# Chemistry at a Mixed Helical Face: Editing a Nanobody Against an ArsR-Type Domain

The target is an HTH arsR-type domain-containing protein from Armatimonadota, and the binder is a nanobody. Proteins of the ArsR family are typically DNA-binding transcriptional regulators. The chosen site poses a mixed chemical problem: greasy helical side chains lie beside arginines, histidines and acids, so a binder must bury nonpolar surface without stranding charge. Structures and outcomes alike are computed: a structure prediction model's interface score, not an assay, decides how each variant fares.

Target sequence: MNDIVLLGKALSDPTRVRILHALLHSDLCVCEMVDALELGQSTLSAHLQTIRQAGIVETSRRHKMVSYSLAEEARQLIAPIFRLSEPALSADHRLTRDCSRIQERLGLRSHGQCIYGPGQLDRGEDTKK

Starting binder sequence: EVQLQASGGGLVQAGGSLRLSCAASRSISDLRVLGWYRQAPGKQRELVASINFVDITTYPDSVKGRFAISRDNAENTVYLQMNSLKPEDTAVYYCNTIDRRSEQFWGQGTQVTVSS

A model of the two together, with the target as the first chain:
Amino acid sequence: MNDIVLLGKALSDPTRVRILHALLHSDLCVCEMVDALELGQSTLSAHLQTIRQAGIVETSRRHKMVSYSLAEEARQLIAPIFRLSEPALSADHRLTRDCSRIQERLGLRSHGQCIYGPGQLDRGEDTKK
Amino acid sequence: EVQLQASGGGLVQAGGSLRLSCAASRSISDLRVLGWYRQAPGKQRELVASINFVDITTYPDSVKGRFAISRDNAENTVYLQMNSLKPEDTAVYYCNTIDRRSEQFWGQGTQVTVSS
């Protein structure tokens, strides 16, 4: 019973949906999510805490950075919801921008780990927000 | 590890169509993301299309409505249908995947040339 309520809370916010969408693509550290999703670090941290309290994500330490991943059981719970919503999510301009920015961050990793902190990239062509 | 083999490139007239194929060495049903990227001479590699394991697709504005990504889990193959091709679409096209461990794998490129 409580797990369903916590799942509902995790999914009830556009920003948390964006975070979960990003994590469907790859495990990500905070710096990558701040930069890709164009969120403030305190805002992201609050949303991640809500998602973590729902048991949807796990954390691990990669050298100097905390990495977030979808828990396997949670992936099974949220995947049907995202699949049923696919037409709207695929058409969403914000999620398209999020995905493109995530791929750029993944290309900047060194030895499989994040080396640029939040806001350290110059994206002159990315003037939004 | 995932090995990817892209094929289907070639020369086509502006306004024409091509379908690219990317065969994977293992089941693609468990892969998190399958994608197509392109790189034109003197430019950075850019995302063209992606599809994740729940079939959410992503396209940049430059190709939206003209290109379509799809997958066939039974054949372990991902496709890129390219319609209404323009000379600006001329590039080497690469397929890519992100596996369940968030490791990236790239295929060799296939050349697409669109003549006016």

Residues are numbered sequentially along each chain shown. In the starting model, binder R32 (CDR1) forms a salt bridge with target D27 and hydrogen-bonds to the backbone of L23 and L24, though target R75 is a nearby like charge. Binder S102 (CDR3) hydrogen-bonds to D27 and its backbone. Between them, CDR2 lies over the helices: F53 against L24, R75 and A79, and I56 against H21, F82, E86 and L89. This design is the first template. Each variant is compared with the current template, which changes only when a variant surpasses it.

## R32Y + T58I

Under the R32Y + T58I variant, interaction with the target is predicted to be strongly disfavoured, and the template stays. In the template, R32 pairs with target D27, while T58, in CDR2, rests against T96 and C99. The model places neither new side chain with confidence, so their contacts cannot be read. A likely factor is that tyrosine carries no positive charge to offer D27, but the effect of T58I is not isolated.

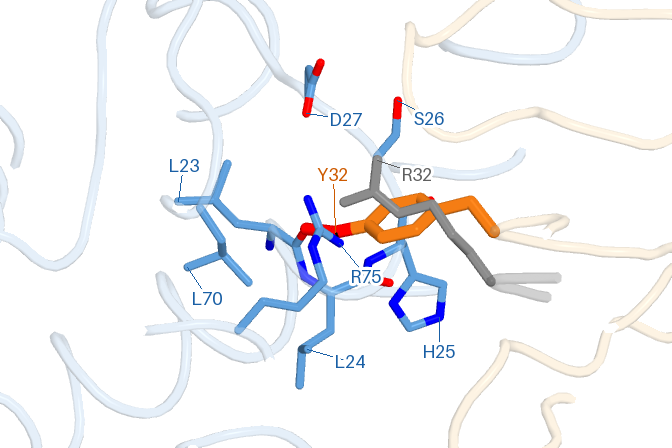
R32Y in close-up, with the old side chain gray, the new one orange and target residues including L23, L24, D27 and R75 blue. The close-ups each come from a single predicted structure, whose polar contacts are dashed; some don't hold up in repeat predictions, and the text doesn't count them.

## V54L + I56L + Q104H

When introduced into this binder, V54L + I56L + Q104H is predicted to impair binding to the target, by a plain margin. The template is retained. V54 and I56 are CDR2 residues: the first sits against target A79 and R83, the second against H21, F82, E86 and L89. Q104, in CDR3, only grazes L106. No reliable placement is available for the replacements. Leucine is bulkier than valine, so crowding at position 54 is one possible reason; the three edits cannot be separated.

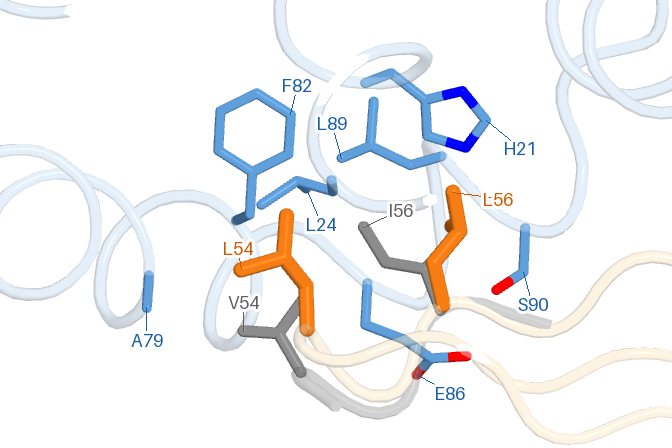
I56L and V54L, laid onto the earlier design's pose, near target residues including H21, A79, F82 and L89.

## I98L + S102A

With I98L + S102A in place, the binder is predicted to underperform the template by a large margin, so the template does not change. Both residues belong to CDR3. I98 makes only slight contact with target H25, Q103 and L106, whereas S102 touches S26 and hydrogen-bonds to D27 and its backbone. The variant's pose is too uncertain to show what replaces these contacts. Alanine has no hydroxyl, so losing the side-chain hydrogen bonds at 102 probably contributes.

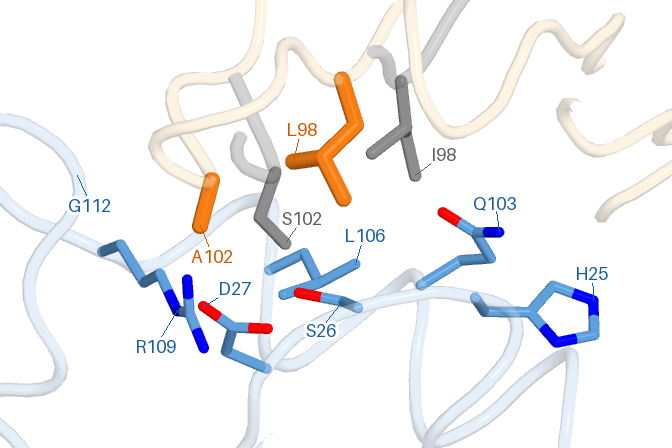
S102A and I98L in close-up, near target residues including H25, S26, D27 and L106.

## R32T + S102H

Basically, R32T + S102H pushes predicted binding downward, plainly rather than drastically, and the template carries on. These edits alter both binder residues that engage target D27: R32 from CDR1, by a salt bridge, and S102 from CDR3, by hydrogen bonds. The model does not settle on a trustworthy position for T32 or H102. Threonine is neutral and cannot replace the arginine's ion pair, which may explain part of the decline. The share owed to histidine remains unknown.

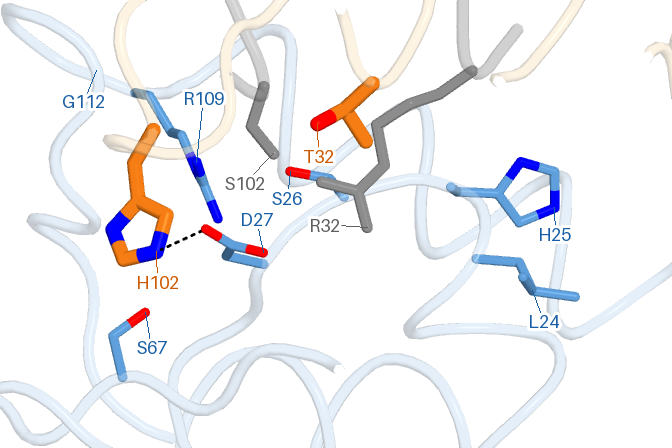
R32T and S102H in close-up, near target residues including L24, S26 and D27.

## Y59F + S102N

For the binder carrying Y59F + S102N, the association with the target is predicted to be disfavored relative to the template, by a plain margin. The template is kept. Here the new contacts can be read. At the edge of CDR2, F59 stays as marginal to target T96 as Y59 was. In CDR3, N102 hydrogen-bonds to S26 and to the backbone of D27, but gives up the template's hydrogen bond to the D27 side chain. Elsewhere, R32 loses its bond to the L24 backbone and R100 its salt bridge with E72. This net loss of polar contacts plausibly underlies the result.

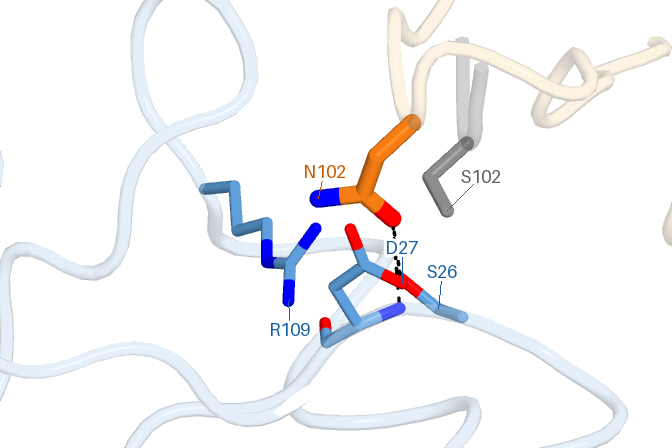
S102N in close-up, near target residues S26, D27 and R109.

## R32T + I56Y

Against the template, R32T + I56Y is predicted to leave the binder a much poorer binder, and the template stands. R32 supplies the ion pair with target D27; I56, in the middle of CDR2, lies among H21, F82, E86 and L89. Neither T32 nor Y56 is positioned confidently. Tyrosine is larger than isoleucine and brings a polar hydroxyl toward a partly greasy patch, a plausible mismatch, although the loss of arginine's charge could matter equally.

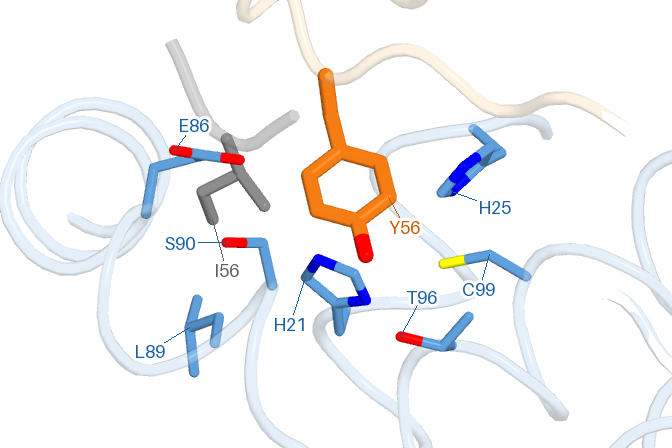
I56Y in close-up, near target residues including H21, E86, L89 and C99.

## V33I + F53L

Under the V33I + F53L variant, interaction with the target is predicted to be disfavoured, to a plain degree. The template remains in use. V33, in CDR1, lies against target H25. F53, in CDR2, covers L24, R75 and A79, while its backbone hydrogen-bonds to R83. The new contacts are unresolved. Leucine keeps the nonpolar character at 53 but lacks an aromatic ring to set against R75, a possible cause that the accompanying V33I leaves unproven.

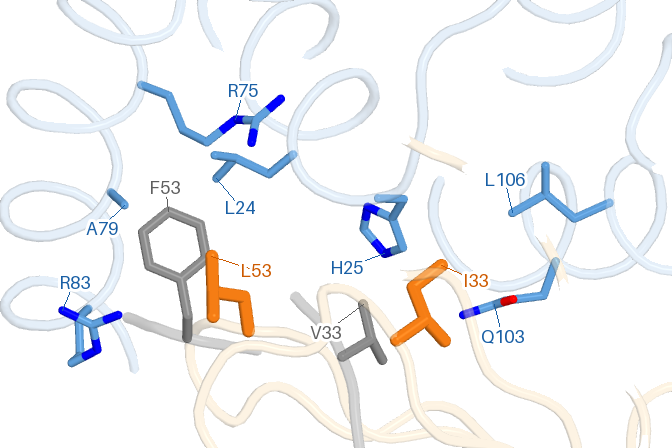
F53L and V33I in close-up, near target residues including L24, H25, R75 and A79.

## S50T + V54E + S102N

When introduced into this binder, S50T + V54E + S102N is predicted to impair binding to the target severely, and the template is unchanged. S50, in CDR2, has only a glancing contact with target C99; V54 sits against A79 and R83; S102 bonds to D27 from CDR3. No dependable pose shows their replacements. Glutamate might have been expected to attract R83, so charge alone does not account for the outcome. Its greater bulk than valine is a tentative alternative.

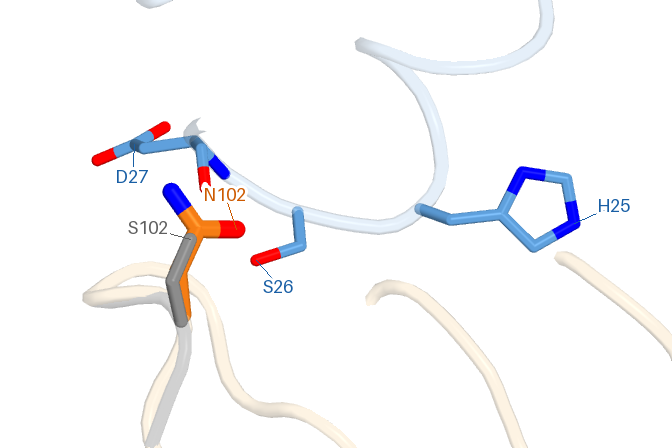
S102N, laid onto the earlier design's pose, near target residues H25, S26 and D27.

## R32S + T58Y + I98Q

With R32S + T58Y + I98Q in place, the binder is predicted to underperform the template by a wide margin, and the template goes forward as before. The edits span three loops: R32 pairs with target D27 from CDR1, T58 meets T96 and C99 from CDR2, and I98 lightly approaches H25, Q103 and L106 from CDR3. The modelled positions of all three replacements are unreliable. Serine is short and neutral, so the lost ion pair is again a reasonable suspect, though not an isolated one.

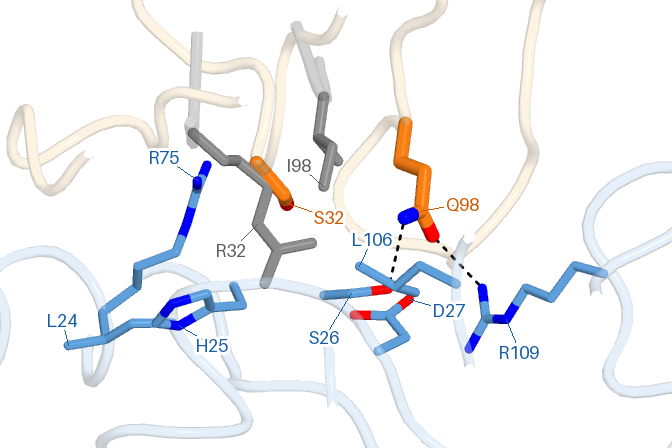
R32S and I98Q in close-up, near target residues including H25, D27, R75 and L106.

## V33H + N52G

Basically, V33H + N52G pushes predicted binding downward, by a plain amount. The template holds. Both residues face target H25: V33 rests against it from CDR1, and N52 only skirts it from CDR2. The model gives no firm view of H33 or G52. Histidine exchanges a compact nonpolar side chain for a polar ring beside another histidine, which may suit this spot less well; glycine's contribution cannot be told apart.

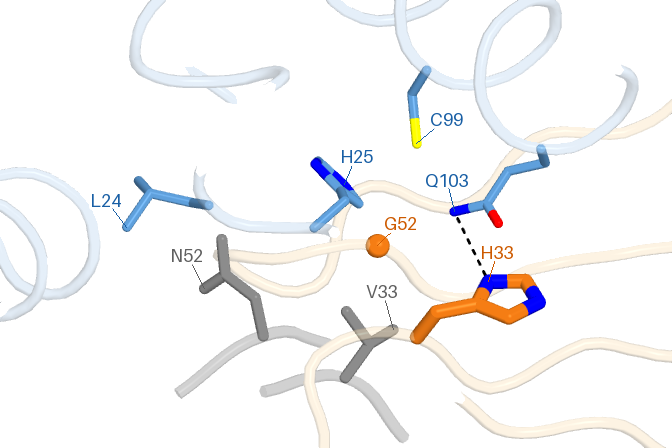
V33H and N52G in close-up, near target residues L24, H25, C99 and Q103.

## S50P + I98D + Q104N

For the binder carrying S50P + I98D + Q104N, the association with the target is predicted to be strongly disfavored relative to the template, which stays in place. All three template residues make only light contact: S50 with target C99, I98 with H25, Q103 and L106, and Q104 with L106. Their replacements have no well-defined placement. Aspartate puts a negative charge where isoleucine approached nonpolar L106, a likely liability, but proline and asparagine enter at the same time.

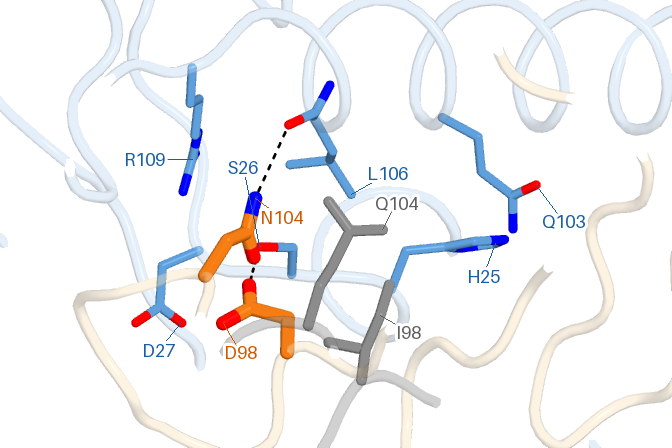
I98D and Q104N in close-up, near target residues including H25, D27, Q103 and L106.

## V54G + T57K

Against the template, V54G + T57K is predicted to leave the binder a plainly better binder, and it becomes the new template. Both edits are in CDR2. V54's contact with target A79 and R83 gives way to a faint one between G54 and E86, while K57 has no steady partner in place of T57's backbone hydrogen bond to S90. The pose shifts: N52 now hydrogen-bonds to H25, Y37 meets G107 and Q44 meets L108, but R32 loses D27, S26 and the L24 backbone. Removing bulk at 54 may permit the shift; the contacts do not settle the matter.

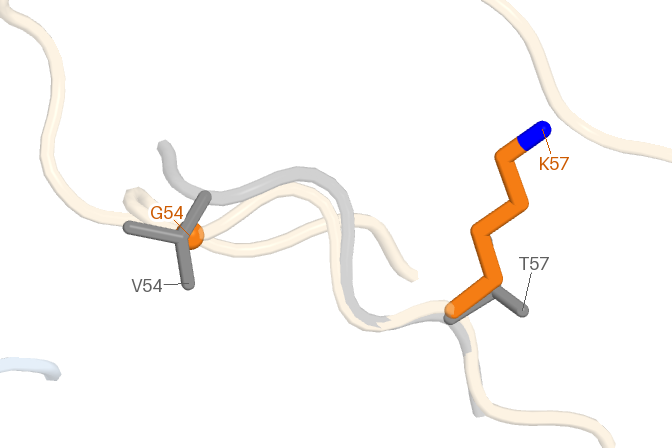
V54G and T57K, with the old binder laid onto the new pose and no target residue close enough to be drawn.

## I56L + I98V

Under the I56L + I98V variant, interaction with the target is predicted to be plainly favoured, so both edits are carried forward. In the current template, I56 contacts only L89; L56 instead meets E86, S90 and C99. In CDR3, V98 keeps I98's contact with S26 but gives up L106. Meanwhile, R32 regains its salt bridge with D27. That restored attraction between opposite charges may help explain the gain, which cannot be assigned to either edit alone.

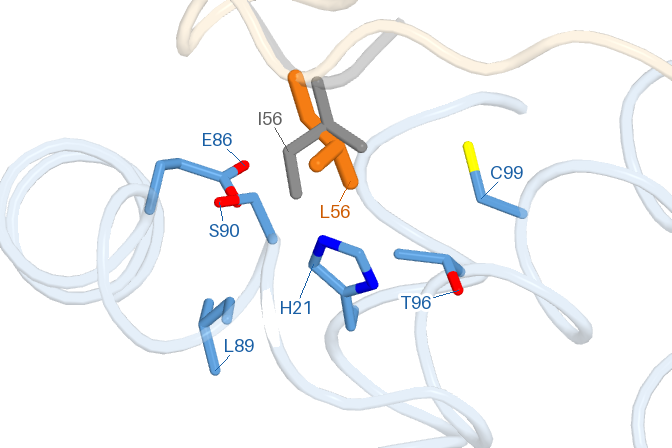
I56L in close-up, near target residues including E86, L89, S90 and C99.

## V33A + F53S + E103Q

When introduced into this binder, V33A + F53S + E103Q is predicted to impair binding to the target, by a plain margin, and the template is kept. V33 touches target H25, Q103 and L106 only lightly, F53 lies against L24 and F82, and E103, in CDR3, scarcely meets R62. The variant adopts a different pose: A33 now contacts Y116, S53 hydrogen-bonds to D122 through both side chain and backbone, and Q103 has no steady partner. Small alanine and polar serine offer less nonpolar surface, which may weaken the hold on the original site.

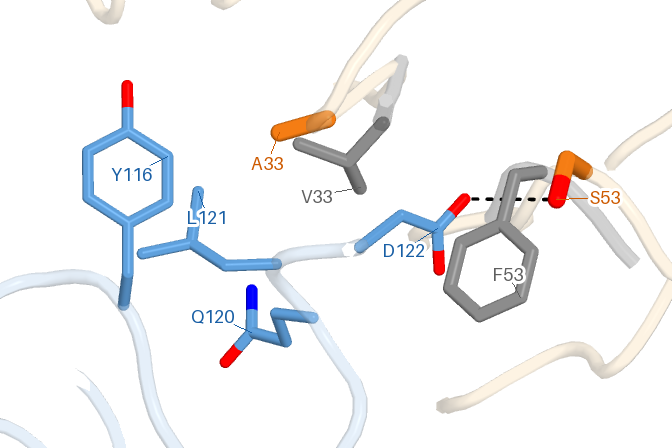
F53S and V33A, with the old binder laid onto the new pose, near target residues Y116, Q120, L121 and D122.

## T58L + R100Q + R101G

With T58L + R100Q + R101G in place, the binder is predicted to outperform the template by a large margin, and it becomes the new template. In CDR2, T58 contacts target C99, whereas L58 reaches S90 and L95. In CDR3, R100 loses a salt bridge with E72 but also its closeness to like-charged R75; Q100 and G101 make no steady contact. The pose shifts, bringing R32 against S26, F53 against Q76 and L56 against F82, while Y37 and Q44 lose contacts. Leucine's larger nonpolar surface suits L95, a plausible but unisolated contribution.

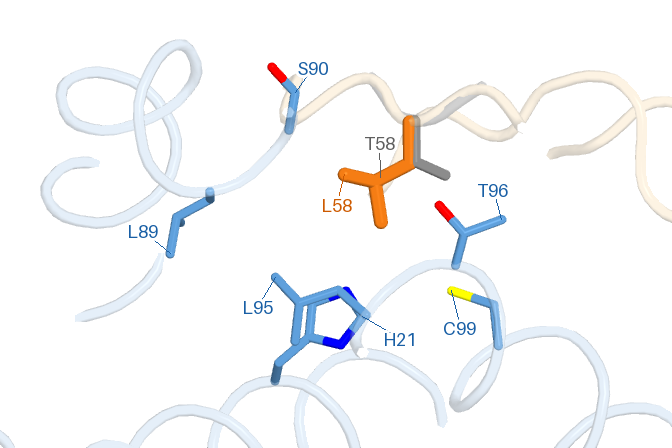
T58L, with the old binder laid onto the new pose, near target residues including S90, L95, T96 and C99.

## The final design

This last variant is the best design overall, with a large predicted improvement over the starting binder and a confidently modelled interface.

Final binder sequence: EVQLQASGGGLVQAGGSLRLSCAASRSISDLRVLGWYRQAPGKQRELVASINFGDLKLYPDSVKGRFAISRDNAENTVYLQMNSLKPEDTAVYYCNTVDQGSEQFWGQGTQVTVSS

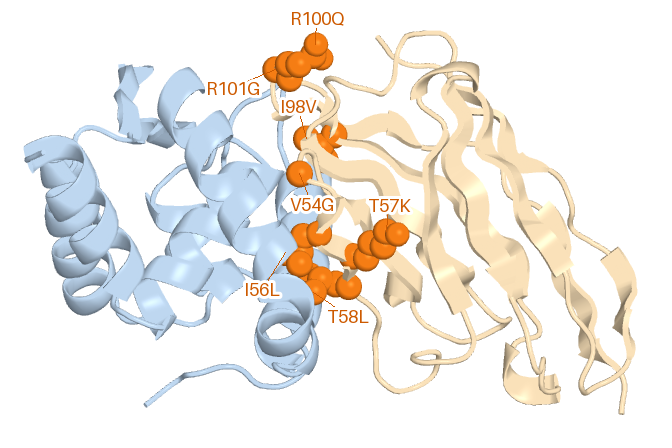
The whole final complex, with the target pale blue, the binder pale orange and the side chains that differ from the start shown as orange spheres.

## What this target wants from a binder

The predictions favor a charged and polar anchor at one end of the site. R32 pairs with target D27, and S102 hydrogen-bonds to S26 and D27. Neutral replacements at 32, and alanine, histidine or asparagine at 102, all accompany losses, though always alongside other edits. R32's contacts also lapse in one improved variant, so they are not the whole story.

Across the helices, CDR2 needs well-fitted nonpolar side chains. In the final model, L56 meets F82, E86 and L89, and L58 meets S90 and L95. Context matters: I56L appears in both a losing and a winning combination, and at 58 leucine is in a winning set while isoleucine and tyrosine are in losing ones. F53 is best left aromatic, since leucine and serine both coincide with declines. At 54, glycine fares better than leucine or glutamate, consistent with a preference for little bulk.

Near H25 and L106, compact nonpolar residues are favored: V33 and V98 persist, while polar or acidic replacements at 98 accompany large losses. R100 and R101 appear dispensable together, so extra positive charge near R75 is best avoided. Because every variant combines edits, these are predicted preferences, not proven single-residue effects.